Student: The target is a Pvc16 N-terminal domain-containing protein from Actinomycetes, with this sequence: MSNALAIATVTQALAMQIERNLPPEIDFAVNVQTRRPHTEPPSEPSVTVFCYQVTPNAALRNADLPVRASDGTPIGRSAAALDLQYLISAYGEENELVGQRLIGSIVRTLHEQPLLPADVIEEAVRQPYLNGSDLAATPQRVRFSPTAMDIEETSKLWGMFHQTPYVLSAVYQASLVLIEGRETPPRRPPVREPSIRVTVRD

The starting design is a 76-residue minibinder: DNTLKEFLEMSDKEWKKEWERRKEEDESQKEFQKYSILNYIAYQTKRYVKSLGGPKWITVEWELFGEPHTVDALVQ

Folding the sequences together gives this model.
């Protein structure tokens, strides 16, 4: 269970994980940034890590995540169960296949270490704008998996950006982020069945 | 599948040990999501039963990947 900074923390940690795993195949300086894709070609080799969508977790869709007793009384704080969608774009000299070399490094990194390592999360929370993130203090895991997109889906995704040229990229999903609310929700009327119900028997 | 039942019937010490063991397993995306969600349910349920002065015989109902599930367990 994590506070509201979890999405930002995962994004920062993903960028750091990518950056620290560029050696040895990538032996030149690379600008790894948590931002939307560049509208103009950057002057240096670059990777952009962009969270482009936050979706309800597929395994718990329709989830209203306080766990409730059978009378509707919540037994804990509410939570949102989320998946994060990342567009990872690579920039560099085409004559030297820099984009393909960067994407290859990223894909290998996430294939070998699909679980976001605890030490990179600990490093991410040292950023001053992530002060107060509790993701490093939770037992919760975040796992990356590639998103298969055909050319139509890719075109729609890139079409969301104003005047931003397509560049070689990879799309990944981060599962599962649980963001806990600060308050216990009110007791619900029994008109609607809860997603998760605990009934004490005798 | 008895995974949630097993988590609920373990002592808190045994359950934490099992959770730590699973952090190192190579597992599919689907298994990862399943175990993460069942662990969340177990955590909330164990805290609830403890607040009631446990142990308690309970029924847990939940939905996972669009499918309903139920188990009965004696929670410590």
């Amino acid at each position: 269970m994590s506070n509201a900074l979890a999405i930002a923390t995962v994004t920062q940690a993903l960028a750091m994980q990518i950056e620290r795993n560029l050696p040895p195949e990538i032996d030149f300086a690379v600008n790894v940034q948590t931002r939307r894709p560049h509208t103009e070609p950057p002057s240096e080799p670059s990777v952009t890590v962009f969270c482009y969508q936050v979706t309800p977790n597929a395994a718990l869709r329709n989830a209203d995540l306080p766990v409730r007793a059978s009378d509707g009384t919540p037994i804990g704080r509410s939570a949102a169960a989320l998946d994060l969608q990342y567009l990872i774009s690579a920039y560099g000299e085409e004559n030297e296949l820099v984009g393909q070399r960067l994407i290859g490094s990223i894909v290998r990194t996430l294939h070998e270490q699909p679980l976001l390592p605890a030490d990179v999360i600990e490093e991410a929370v040292r950023q001053p704008y992530l002060n107060g993130s509790d993701l490093a203090a939770t037992p919760q895991r975040v796992r990356f998996s590639p998103t298969a997109m055909d050319i139509e889906e890719t075109s729609k995704l890139w079409g969301m950006f104003h005047q931003t040229p397509y560049v070689l990229s990879a799309v990944y999903q981060a599962s599962l982020v649980l963001i806990e609310g600060r308050e216990t929700p009110p007791r619900r009327p029994p008109v609607r069945e809860p997603s998760i119900r605990v009934t004490v028997r005798d | 599948d008895n995974t949630l039942k097993e988590f609920l019937e373990m002592s808190d010490k045994e359950w934490k040990k099992e959770w730590e063991r699973r952090k190192e397993e190579d597992e599919s995306q689907k298994e990862f999501q399943k175990y993460s969600i069942l662990n969340y349910i177990a955590y909330q349920t164990k805290r609830y039963v403890k607040s009631l002065g446990g142990p308690k015989w309970i029924t847990v109902e939940w939905e996972l990947f669009g499918e309903p599930h139920t188990v009965d367990a004696l929670v410590q």

Where do they meet?

Tutor: The binder's third helix runs from target Arg141 and Arg143 past Leu176 to Val67 and Ile75, while its first strand pairs with the target segment from Arg197 to Arg201. These complexes are models, and every binding outcome is a prediction drawn from them, not a measurement. Each round modifies the incumbent, the best design so far.

Student: What does Y40G+F65V do?

Tutor: It is predicted to be very harmful. Binder Tyr40 normally rests against target Met1, Leu65 and Val67, and binder Phe65 against target Ala59. The variant cannot be placed reliably, so lost aromatic packing is only a likely explanation.

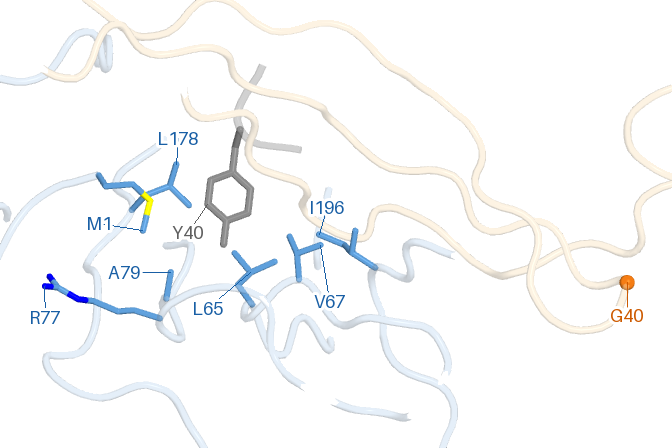
Y40G, overlaid on the incumbent's pose near target Met1, Leu65 and Val67, with the old side chain gray, the new residue orange and target residues blue. These views use one predicted model apiece and draw its polar contacts as dashes; only those that persist from model to model count as bonds in the text.

Student: And F32D+V60Y?

Tutor: The prediction is again very harmful. Binder Phe32 sits among target Leu115, Arg141, Val142 and Arg143, and binder Val60 touches target Val198. The new arrangement is uncertain, but aspartate may be costly to bury, and tyrosine may crowd the paired strands.

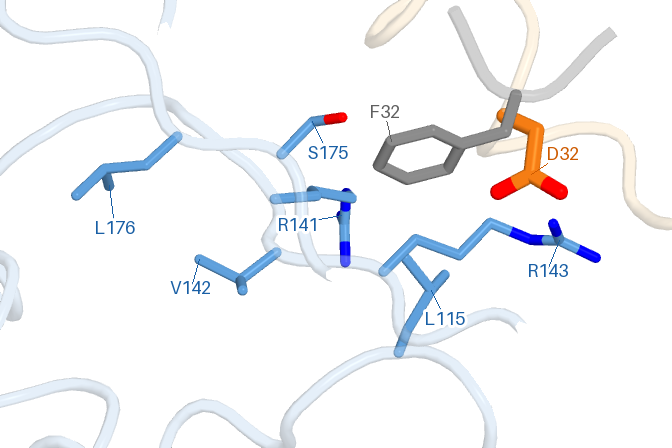
F32D beside target Leu115, Arg141, Val142 and Arg143.

Student: How does I37M+Y40S fare?

Tutor: It is predicted to be harmful. Binder Ile37 lies against target Ala59, Leu60 and Leu176. Flexible methionine may fit less snugly, and serine lacks the ring of binder Tyr40, but there is no trustworthy pose to confirm either idea.

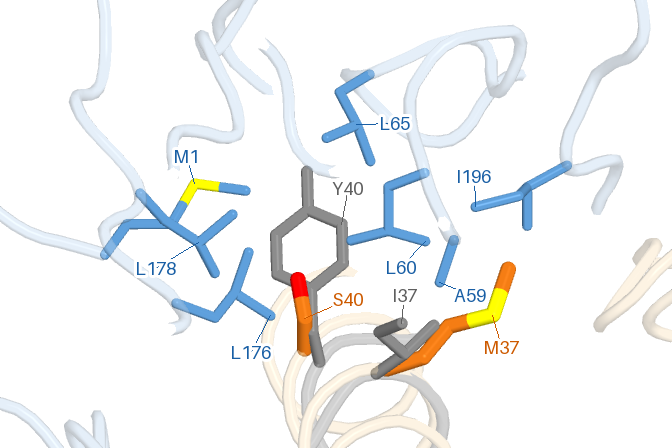
I37M+Y40S near target Met1, Ala59, Leu60 and Leu65.

Student: What about Y48F+E63K?

Tutor: That is predicted to be harmless, though no improvement, so the incumbent stays. Binder Phe48 still covers target Ile75, Val198 and Val200, suggesting the hydroxyl is dispensable. Binder Lys63 gains a salt bridge to target Glu193 and a backbone hydrogen bond to Ser195, without net benefit.

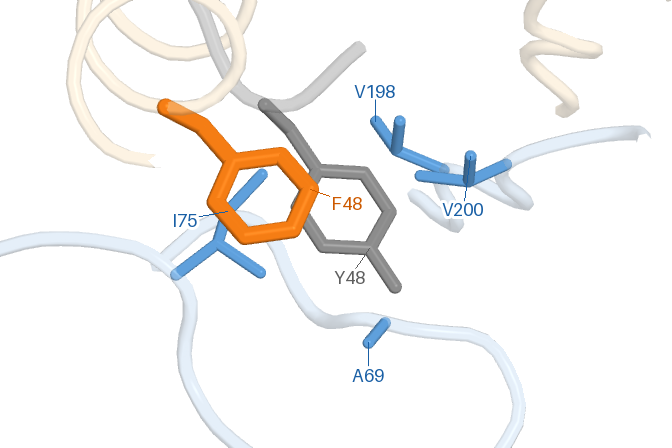
Y48F among target Ala69, Ile75, Val198 and Val200.

Student: What happens with E27Q+S36Q?

Tutor: This pair is predicted to be helpful and becomes the incumbent. Binder Ser36 hardly reaches the target, whereas the longer Gln36 lies against target Gln140 and Leu176 and hydrogen-bonds to the backbones of Arg141 and Leu176. That plausibly outweighs the salt bridge to target Arg141 lost through E27Q, although neither substitution is tested alone.

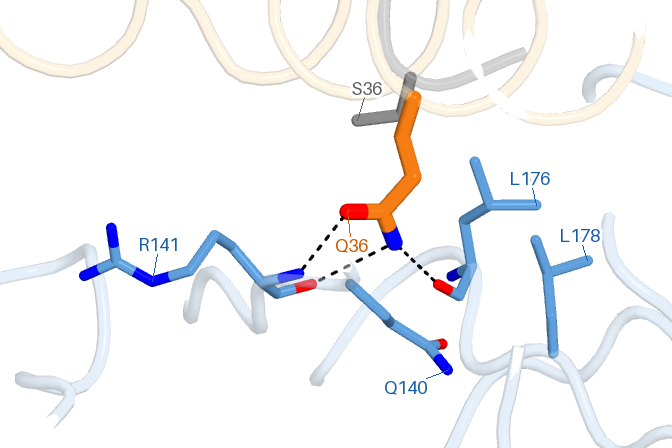
S36Q beside target Gln140, Arg141 and Leu176.

Student: And Q29E+Q44I?

Tutor: Harmful, according to the prediction. Binder Glu29 forms a salt bridge with target Arg143, but gives up glutamine's hydrogen bond to that residue's backbone and its close packing. Binder Ile44 reaches target Ile75 but cannot hydrogen-bond to Val67 as glutamine does. Complementary charge apparently does not cover these losses.

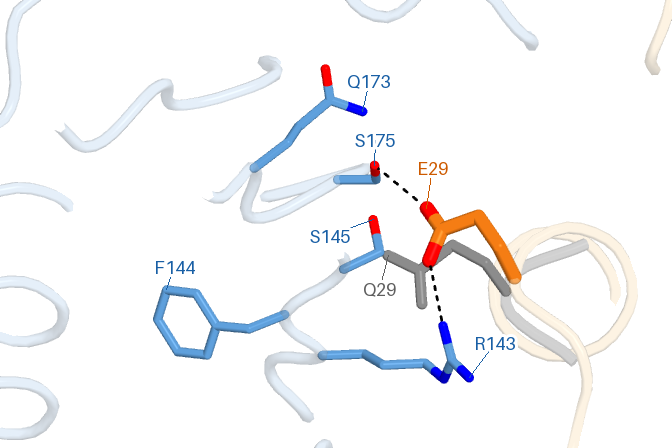
Q29E near target Arg143, Ser145 and Ser175.

Student: What comes of Y40W+I41Y?

Tutor: It is predicted to be harmful. Binder Trp40 adds contacts with target Ala79 and Glu180, and binder Tyr41 with target Ser195. Farther away, binder Gln29 loses some of its hold on target Arg143 and Ser145. The larger rings may shift the helix, but the contacts give no clear explanation.

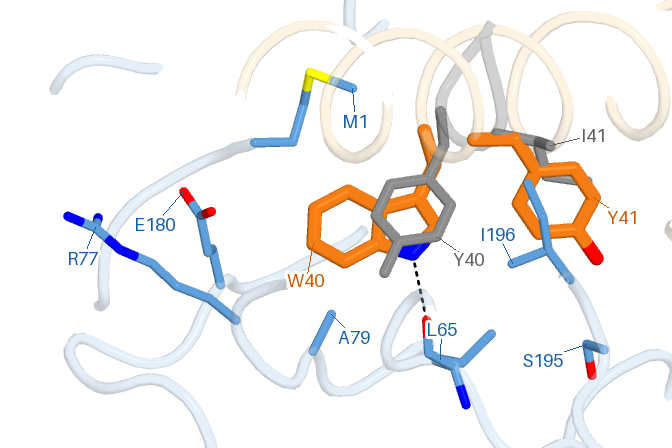
Y40W+I41Y near target Met1, Ala79, Glu180, Ser195 and Ile196.

Student: And Y40N+W57E?

Tutor: This round is predicted to be very harmful. Binder Asn40 only grazes target Met1, where tyrosine covers Met1, Leu65 and Leu178. Binder Glu57 keeps the backbone pairing with target Arg201 but loses tryptophan's packing there. Either loss could matter.

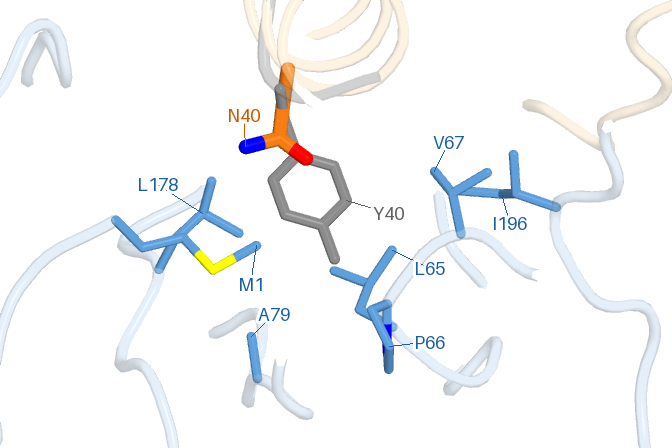
Y40N beside target Met1, Leu65 and Leu178.

Student: How about D26A+Q44F?

Tutor: The pair is predicted to be helpful, and both substitutions carry forward. Binder Phe44 trades glutamine's hydrogen bond to target Val67 for wider packing across Met1, Val67, Ile75 and Gly76, a largely nonpolar surface that should suit a ring. Binder Ala26, unlike the aspartate, makes a backbone hydrogen bond to target Arg143, so the loop may contribute too.

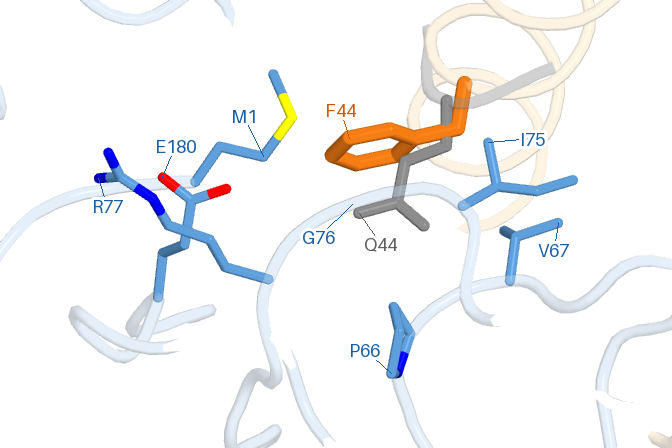
Q44F among target Met1, Val67, Ile75 and Gly76.

Student: What does Y48S+F65D do?

Tutor: It is predicted to be very harmful. In the incumbent, binder Tyr48 leans on target Ala69, Ile75 and Val198, and binder Phe65 on target Ala59. Small polar replacements probably leave those nonpolar surfaces uncovered, though the variant's position is unresolved.

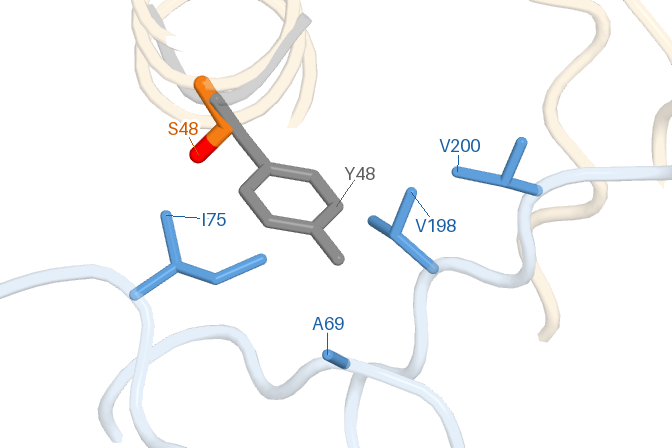
Y48S, overlaid on the incumbent's pose near target Ala69, Ile75 and Val198.

Student: And Q33H+L64M?

Tutor: Very harmful, the model predicts. Binder His33 hydrogen-bonds to target Ser175 in place of Asn57, while binder Met64 loses most of leucine's contact with target Ala59 and Leu60. Similar polarity may be no substitute for the original shapes.

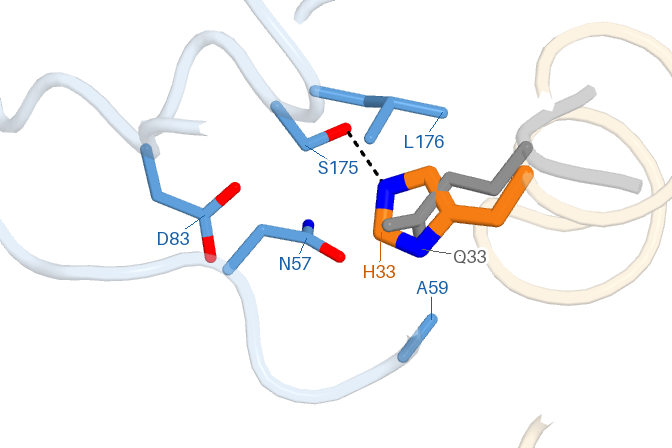
Q33H near target Asn57, Ser175 and Leu176.

Student: What about Q33E+Y40F?

Tutor: That too is predicted to be very harmful. Binder Glu33 keeps the hydrogen bond to target Asn57 but brings negative charge close to Asp83. Binder Phe40 retains target Met1 while losing Leu65, Val67 and Leu178. Repulsion, reduced packing or both could be responsible.

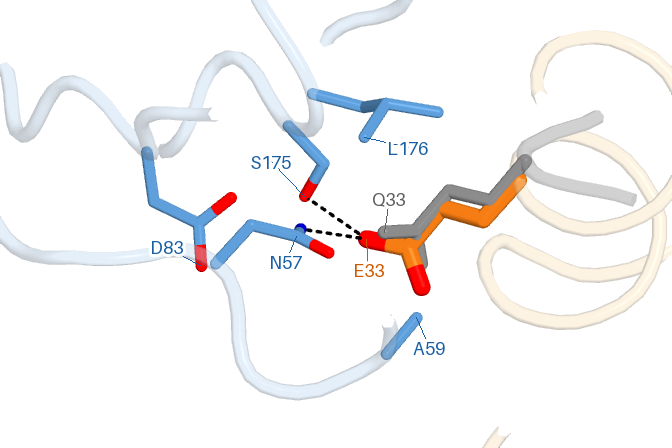
Q33E beside target Asn57, Asp83 and Ser175.

Student: How does E24N+K56Y fare?

Tutor: It is predicted to be harmless, with essentially no change, and is not kept. Binder residue 24 is peripheral in both models, and binder Tyr56 touches target Val200 just as lysine does.

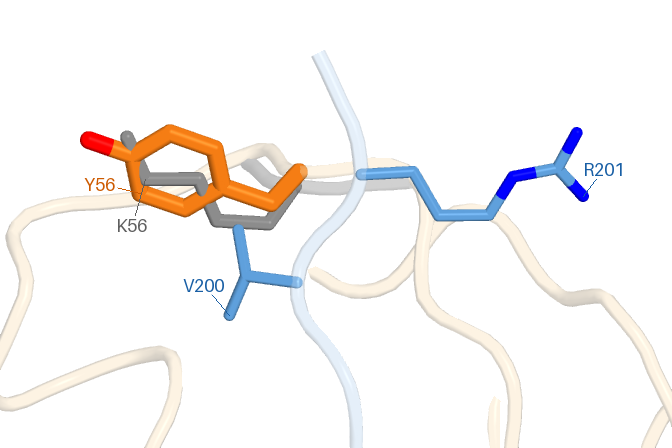
K56Y beside target Val200 and Arg201.

Student: And K23V?

Tutor: This single substitution is predicted to be helpful and joins the incumbent. Binder Lys23 hydrogen-bonds to the backbone of target Pro139 but puts positive charge beside Arg141. Valine makes little contact, so the benefit probably comes from relieving repulsion, perhaps also from binder Trp19 settling against target Pro139, Gln140 and Arg141.

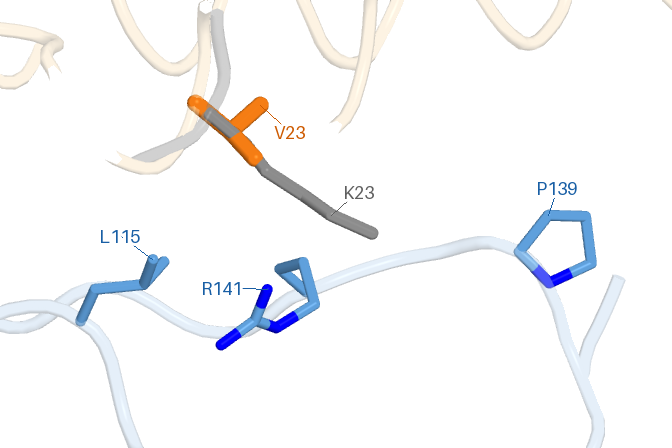
K23V near target Leu115, Pro139 and Arg141.

Student: What happens with Q29S+Y48A?

Tutor: The predicted effect is very harmful. Binder Ser29 seems too short for glutamine's hydrogen bonds to target Arg143, Ser145 and Ser175. Binder Ala48 touches target Val67 and Ile75 but no longer reaches Ala69 or Val198. Both ends of the helix thus lose contacts.

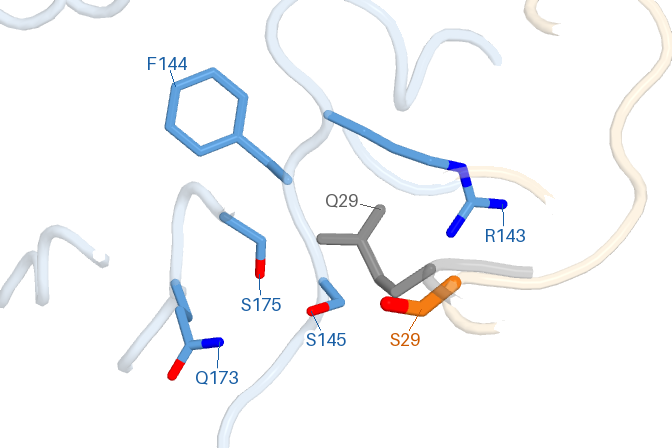
Q29S beside target Arg143, Ser145 and Ser175.

Student: Which design is best overall?

Tutor: The one carrying K23V+D26A+E27Q+S36Q+Q44F, predicted to be far better than the start: DNTLKEFLEMSDKEWKKEWERRVEEAQSQKEFQKYQILNYIAYFTKRYVKSLGGPKWITVEWELFGEPHTVDALVQ

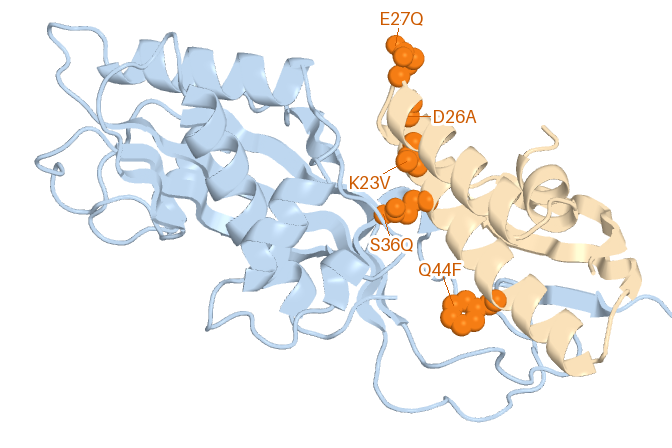
The final complex, with the target pale blue, the binder pale orange and side chains that differ from the start as orange spheres.

Student: So what does this target want from a binder?

Tutor: The predictions favor a helix with distinct chemistry along its length, though paired substitutions leave most individual roles inferred. At one end, binder Gln29, Gln33 and Gln36 offer long, neutral hydrogen-bonding side chains around the ring of Phe32. Farther along, binder Tyr40, Phe44 and Tyr48 lay aromatic rings on nonpolar target surface. Phenylalanine appears acceptable at binder position 48, whereas every round replacing Tyr40 fares worse. Alongside, binder residues 57, 59 and 61 pair with the target's backbone, supported by hydrophobic Val60, Leu64 and Phe65.

The predictions disfavor small or polar replacements for those rings, extra bulk at binder positions 40 and 41 together, and acids at positions 29 and 33. They also favor keeping positive charge at binder position 23 away from target Arg141.